Substitutions in a minibinder against a deazaflavin-dependent oxidoreductase

The target was a nitroreductase family deazaflavin-dependent oxidoreductase from Actinomycetes. Its site spanned loops, strands and helices, combining an arginine-rich patch with polar and hydrophobic surfaces.

Target sequence: MESDATATDFNQPVIDEFRAHGGRVGGMFEGATLALLTTTGARTGRRRSSPVGWVSVDGRHVVVASAGGAPANPSWYTNLVADPRLTVENGTDTYAATAEILRGQDRADLWDRVIAVAPGYADYQNRTAREIPLIVIRRQ

Starting binder (63 residues): QLSPAEIREAIEEAEEDLINYINLLYHALALQEGRGGRVSLEEVERAVEEARREFRRFAASLL

All structures and effects on binding were computed rather than measured. Each mutant was made from, and compared with, the best design so far. Substituted residues belonged to the binder, and their contact partners to the target.

1. The mutant combining Ile22 to His, His27 to Arg and Phe55 to Leu was predicted to bind far less tightly than the starting design. His27 had packed against target Gly53, Trp54 and Tyr121, where a long, charged arginine may have fitted poorly. The mutant could not be placed reliably, so its contacts offered no explanation.

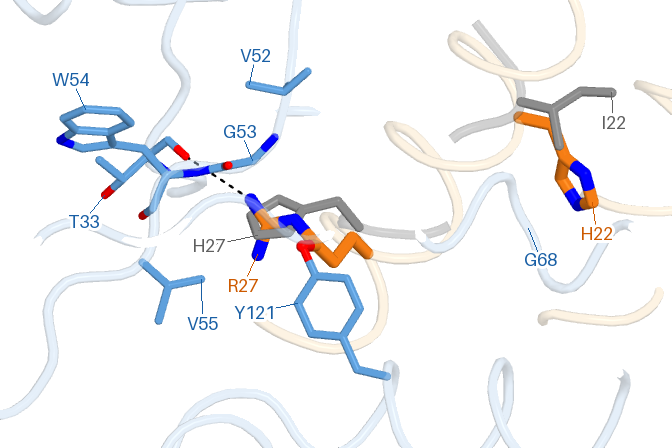
His27 to Arg and Ile22 to His near target Trp54, Gly68 and Tyr121, with old side chains gray, new ones orange and target residues blue. Dashes in these pictures mark polar contacts in a single prediction; the text counts only contacts that most of the models share.

2. Arg35 to Leu improved predicted binding and was carried forward. Arginine had rested on target Pro119, whereas leucine lay against Gly31, and binder Glu13 gained a salt bridge to target Arg48. Removing the flexible, charged arginine may have mattered more than the new packing.

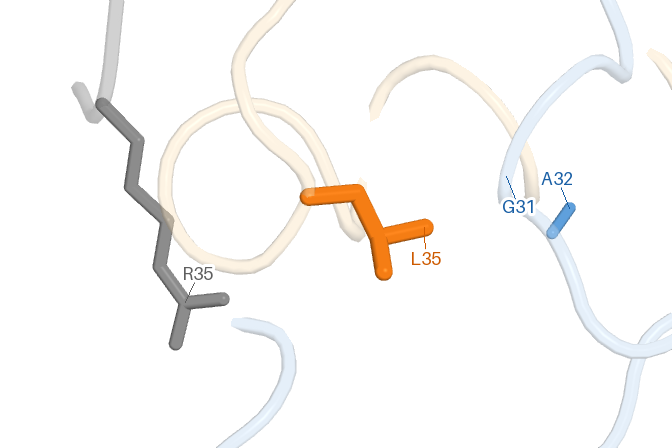
Arg35 to Leu near target Gly31 and Ala32, with the old binder laid onto the new pose.

3. The computed outcome of Tyr21 to Phe, Ala30 to Tyr and Leu35 to Gly was a loss of binding. Phe21 preserved packing against target Phe10 and Asn11, but Gly35 made no lasting contact. Tyr30 lacked alanine's backbone hydrogen bonds to target Gly120 and Tyr124, perhaps because its bulk prevented a close approach.

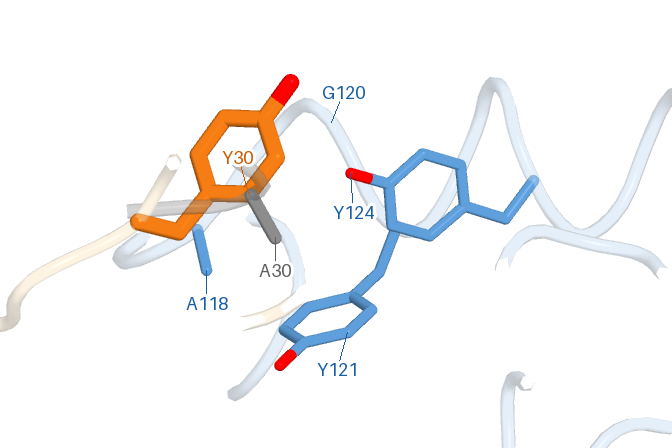
Ala30 to Tyr near target Ala118, Gly120 and Tyr124.

4. With Asn20 to Asp, Leu31 to Ile and Phe58 to Tyr, modelled binding strength was higher, and all three were kept. Asp20 retained hydrogen bonds to target Ser50 and Ser75, whose hydroxyls plausibly suited a carboxylate. Ile31 kept Ala32 but lost Ala118, while Tyr58 extended its packing from Thr8 to Thr6 and Ala7. Their individual contributions were unresolved.

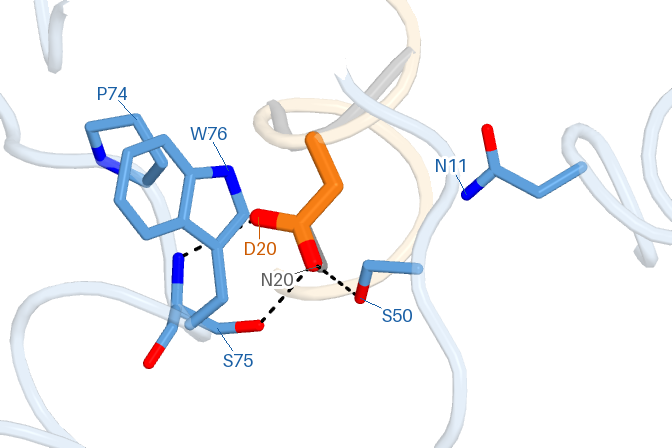
Asn20 to Asp near target Ser50, Ser75 and Trp76.

5. Following Tyr21 to Arg, Leu24 to Ile and Leu25 to Ile, the complex was predicted to be less stable. Both isoleucines maintained hydrophobic contacts, but Arg21 traded packing against target Phe10 and Asn11 for a hydrogen bond to the Phe10 backbone. Binder Asp20 also lost its hydrogen bonds to target Ser75. Either loss could have contributed.

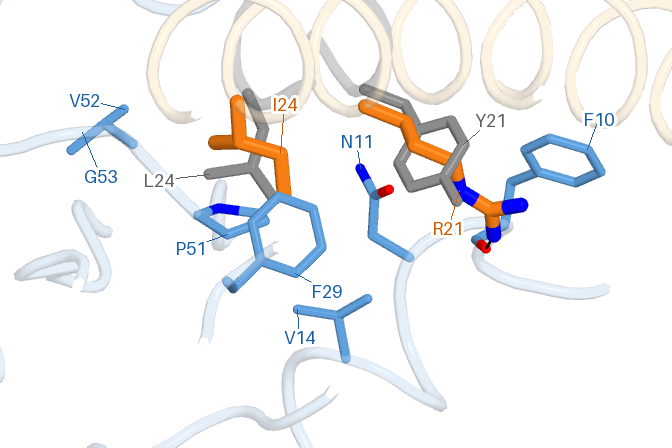
Leu24 to Ile and Tyr21 to Arg near target Phe10, Val14 and Phe29.

6. With Tyr26 to Ile, Ile31 to Val and Ala47 to Asn, interaction was expected to be disfavoured. Ile26 still packed against target Tyr124 but lost the backbone hydrogen bond to it, and the shorter Val31 withdrew from Ala32. Packing of Asn47 against target Met28 apparently did not compensate.

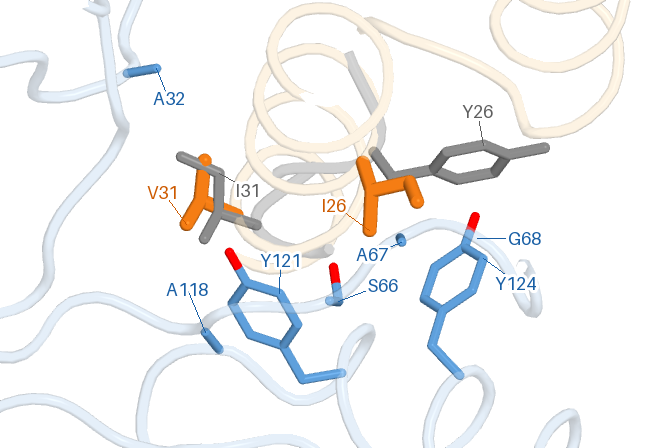
Tyr26 to Ile and Ile31 to Val near target Ala32, Gly68 and Tyr124.

7. The mutant carrying Glu12 to Tyr, Ala14 to Met and Asn23 to Tyr was predicted to bind far less tightly. Tyr12 could not keep the salt bridge to target Arg43, Met14 only grazed the surface, and Tyr23 lost asparagine's hydrogen bonds to the Ser66 and Ala67 backbone. The binder shifted, possibly to accommodate the added bulk.

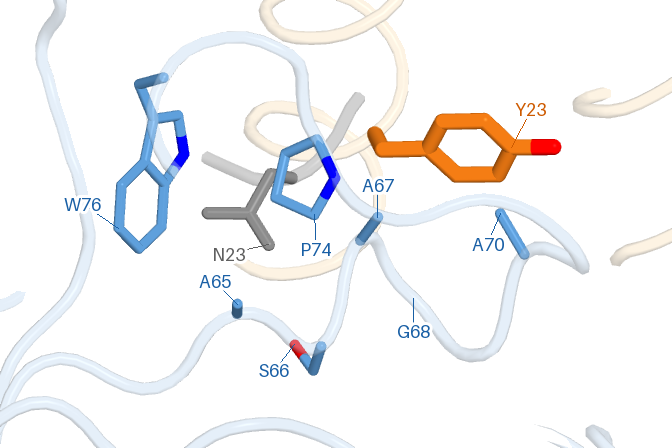
Asn23 to Tyr near target Ser66, Ala67 and Ala70.

8. Predicted binding was essentially unchanged by Ile19 to Met, Leu24 to Val and Phe55 to Tyr, which were not kept. Met19 exchanged target Ala67 and Pro74 for Ala72, the smaller Val24 lost Val14, and Tyr55 engaged Phe10 more fully. These small gains and losses may have cancelled.

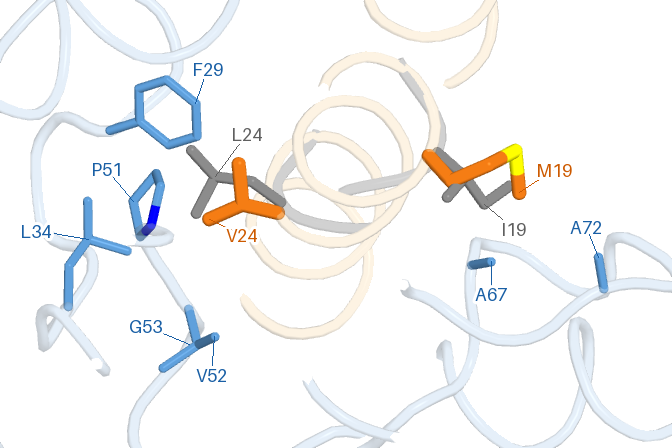
Leu24 to Val and Ile19 to Met near target Phe29, Pro51 and Ala72.

9. Ala14 to Arg, Ile31 to Arg and Phe55 to Trp produced a loss of computed binding. Arg14 and Trp55 both settled against target Phe10, but Arg31 left Ala32 and merely brushed Val55, Val117 and Ala118, a nonpolar setting probably ill suited to its charge. Binder Ile19 also lost its packing.

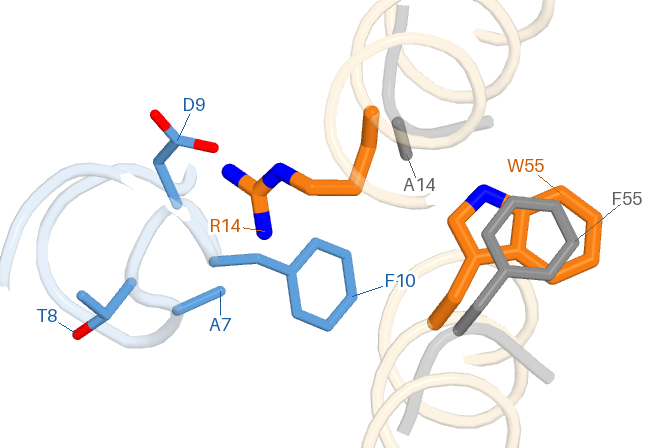
Ala14 to Arg and Phe55 to Trp near target Thr8 and Phe10.

10. With Ile19 to Lys, Asn23 to Asp and Leu35 to Asn, modelled binding strength seemed level with the best design so far, which was retained. Lys19 and Asn35 gave up their predecessors' packing. Asp23, similar in shape to asparagine, kept the hydrogen bonds to target Ser66 and Ala67 and added one to Trp76, perhaps offsetting any cost.

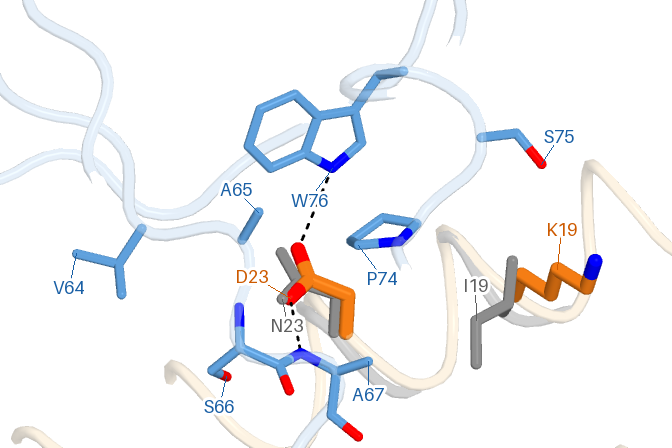
Asn23 to Asp and Ile19 to Lys near target Ser66, Ala67 and Trp76.

11. Following His27 to Phe, the predicted complex was about equally stable, and histidine stayed. Phenylalanine lost the hydrogen bond to target Tyr121, kept Gly53 and Trp54, and reached Ala32 and Leu34. Hydrophobic packing appeared to make up for the polar contact.

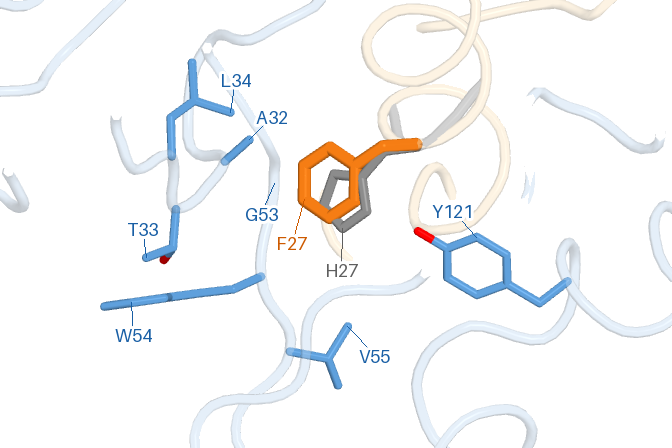
His27 to Phe near target Leu34, Trp54 and Tyr121.

12. With Tyr26 to Ser, Ala30 to Trp and Phe55 to Ile, interaction was expected to be strongly disfavoured. Ser26 found hydrogen bonds to target Ser66 and Gly68, and Ile55 packed against Phe10. Trp30, however, contacted only Ala118, forfeiting alanine's interactions with Gly120, Tyr121 and Tyr124, which again suggested limited room.

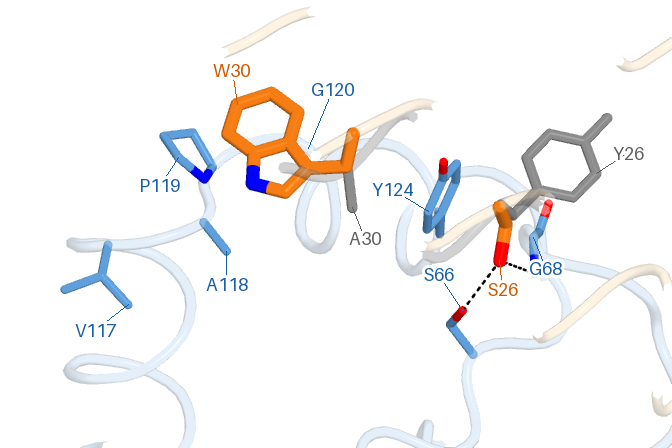
Ala30 to Trp and Tyr26 to Ser near target Ser66, Gly120 and Tyr124.

13. The mutant with Leu18 to Ile, Tyr26 to Met and Arg38 to Asn was predicted to bind about as tightly as the best design so far and was not adopted. Ile18 still met target Phe10, and Met26 reproduced tyrosine's contacts with Gly68 and Tyr124, suggesting that the ring was dispensable. Asn38 lost contact with Glu30.

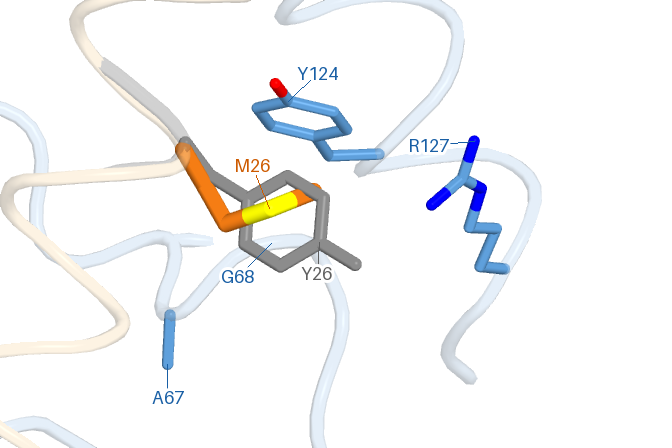
Tyr26 to Met near target Gly68 and Tyr124.

14. Asp17 to Ser, His27 to Phe and Gly34 to Ser improved predicted binding and were carried forward. Asp17 had formed a salt bridge with target Arg48 but lay near the like-charged Asp9. Ser17 instead packed against Asp9 and hydrogen-bonded to the Phe10 backbone. Phe27 met target Leu34 and Gly53, while binder Ser34 made no persistent contact. Since Phe27 alone had been neutral, relief of repulsion at position 17 was a plausible but unproven cause.

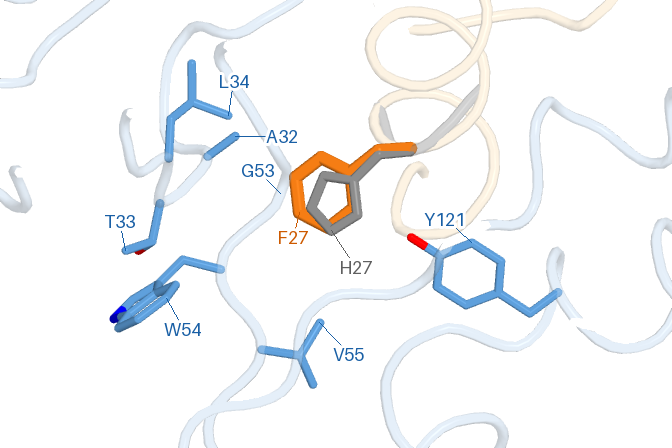
His27 to Phe near target Leu34, Gly53 and Tyr121.

15. The computed outcome of Asn23 to Trp was a loss of binding. Tryptophan packed broadly, reaching target Val64, Ala65 and Trp76, and kept the hydrogen bond to Ser66 but not that to Ala67. Binder Ile19 lost target Ala67 and Pro74, suggesting that the large ring disturbed its neighbours.

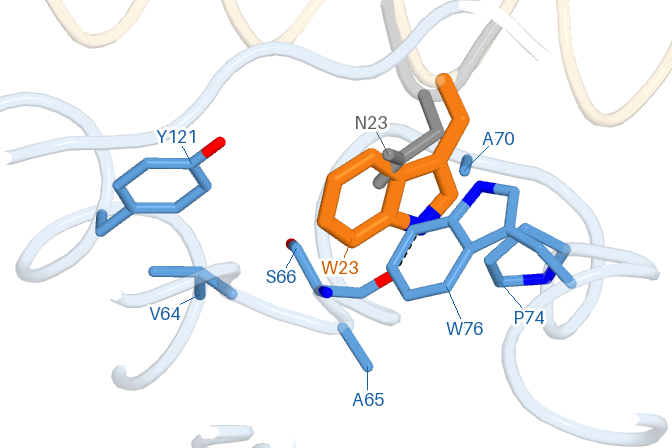
Asn23 to Trp near target Val64, Ser66 and Trp76.

16. With Glu16 to Ser, Tyr21 to Leu and Ala30 to Trp, modelled binding strength was lower. Ser16 lost the salt bridges to target Arg43 and Arg48, while Leu21 still touched Phe10. Trp30 found packing around Val55 and Val117 but lacked alanine's backbone hydrogen bonds. Both polar losses may have contributed.

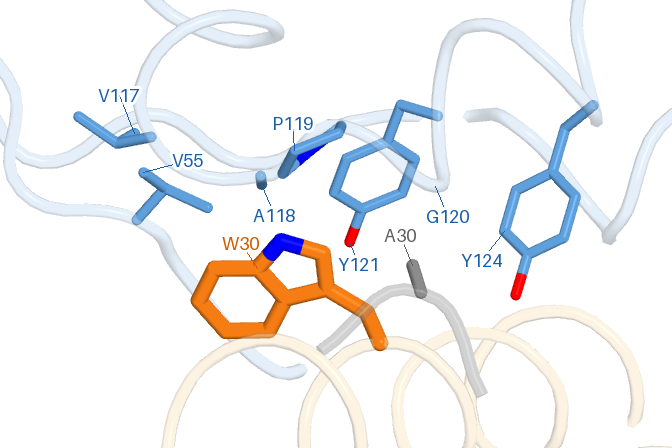
Ala30 to Trp near target Val55, Val117 and Tyr121.

Mutant 14 was the best design overall, with predicted binding far better than at the start. It carried Asp17 to Ser, Asn20 to Asp, His27 to Phe, Leu31 to Ile, Gly34 to Ser, Arg35 to Leu and Phe58 to Tyr.

Final sequence: QLSPAEIREAIEEAEESLIDYINLLYFALAIQESLGGRVSLEEVERAVEEARREFRRYAASLL

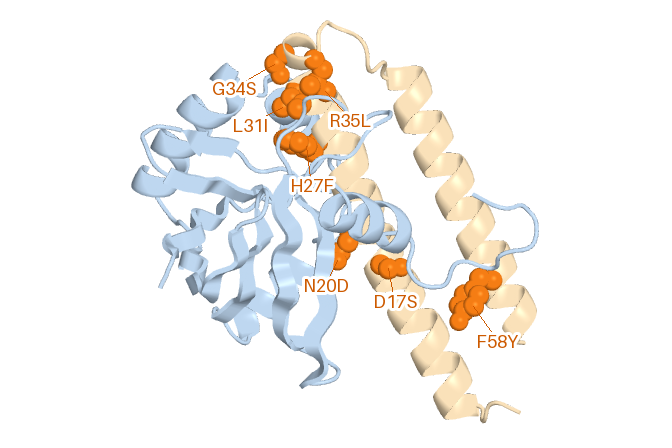
The final complex, with the target pale blue, the binder pale orange and substituted side chains as orange spheres.

The predictions favoured an interface carried mainly by the binder's first helix. Glutamates at positions 9, 12, 13 and 16 faced target Arg43, Arg46 and Arg48. Compact polar side chains supplied hydrogen bonds: serine at 17, aspartate at 20, and asparagine or aspartate at 23. Hydrophobic or aromatic residues at 18, 21 and 24 to 27 covered target Phe10, Met28, Phe29, Leu34 and Tyr124, while alanine at 30 allowed backbone contact with target Gly120. Binder Ile31 and Leu35 added packing, as did Phe55 and Tyr58 from the second helix.

The predictions disfavoured large aromatic residues at binder position 23 and preferred leucine to arginine at 35. Less certainly, because the evidence came from combined substitutions, they argued against bulk at 30, arginine at 21, 27 or 31, and removal of the glutamates at 12 or 16.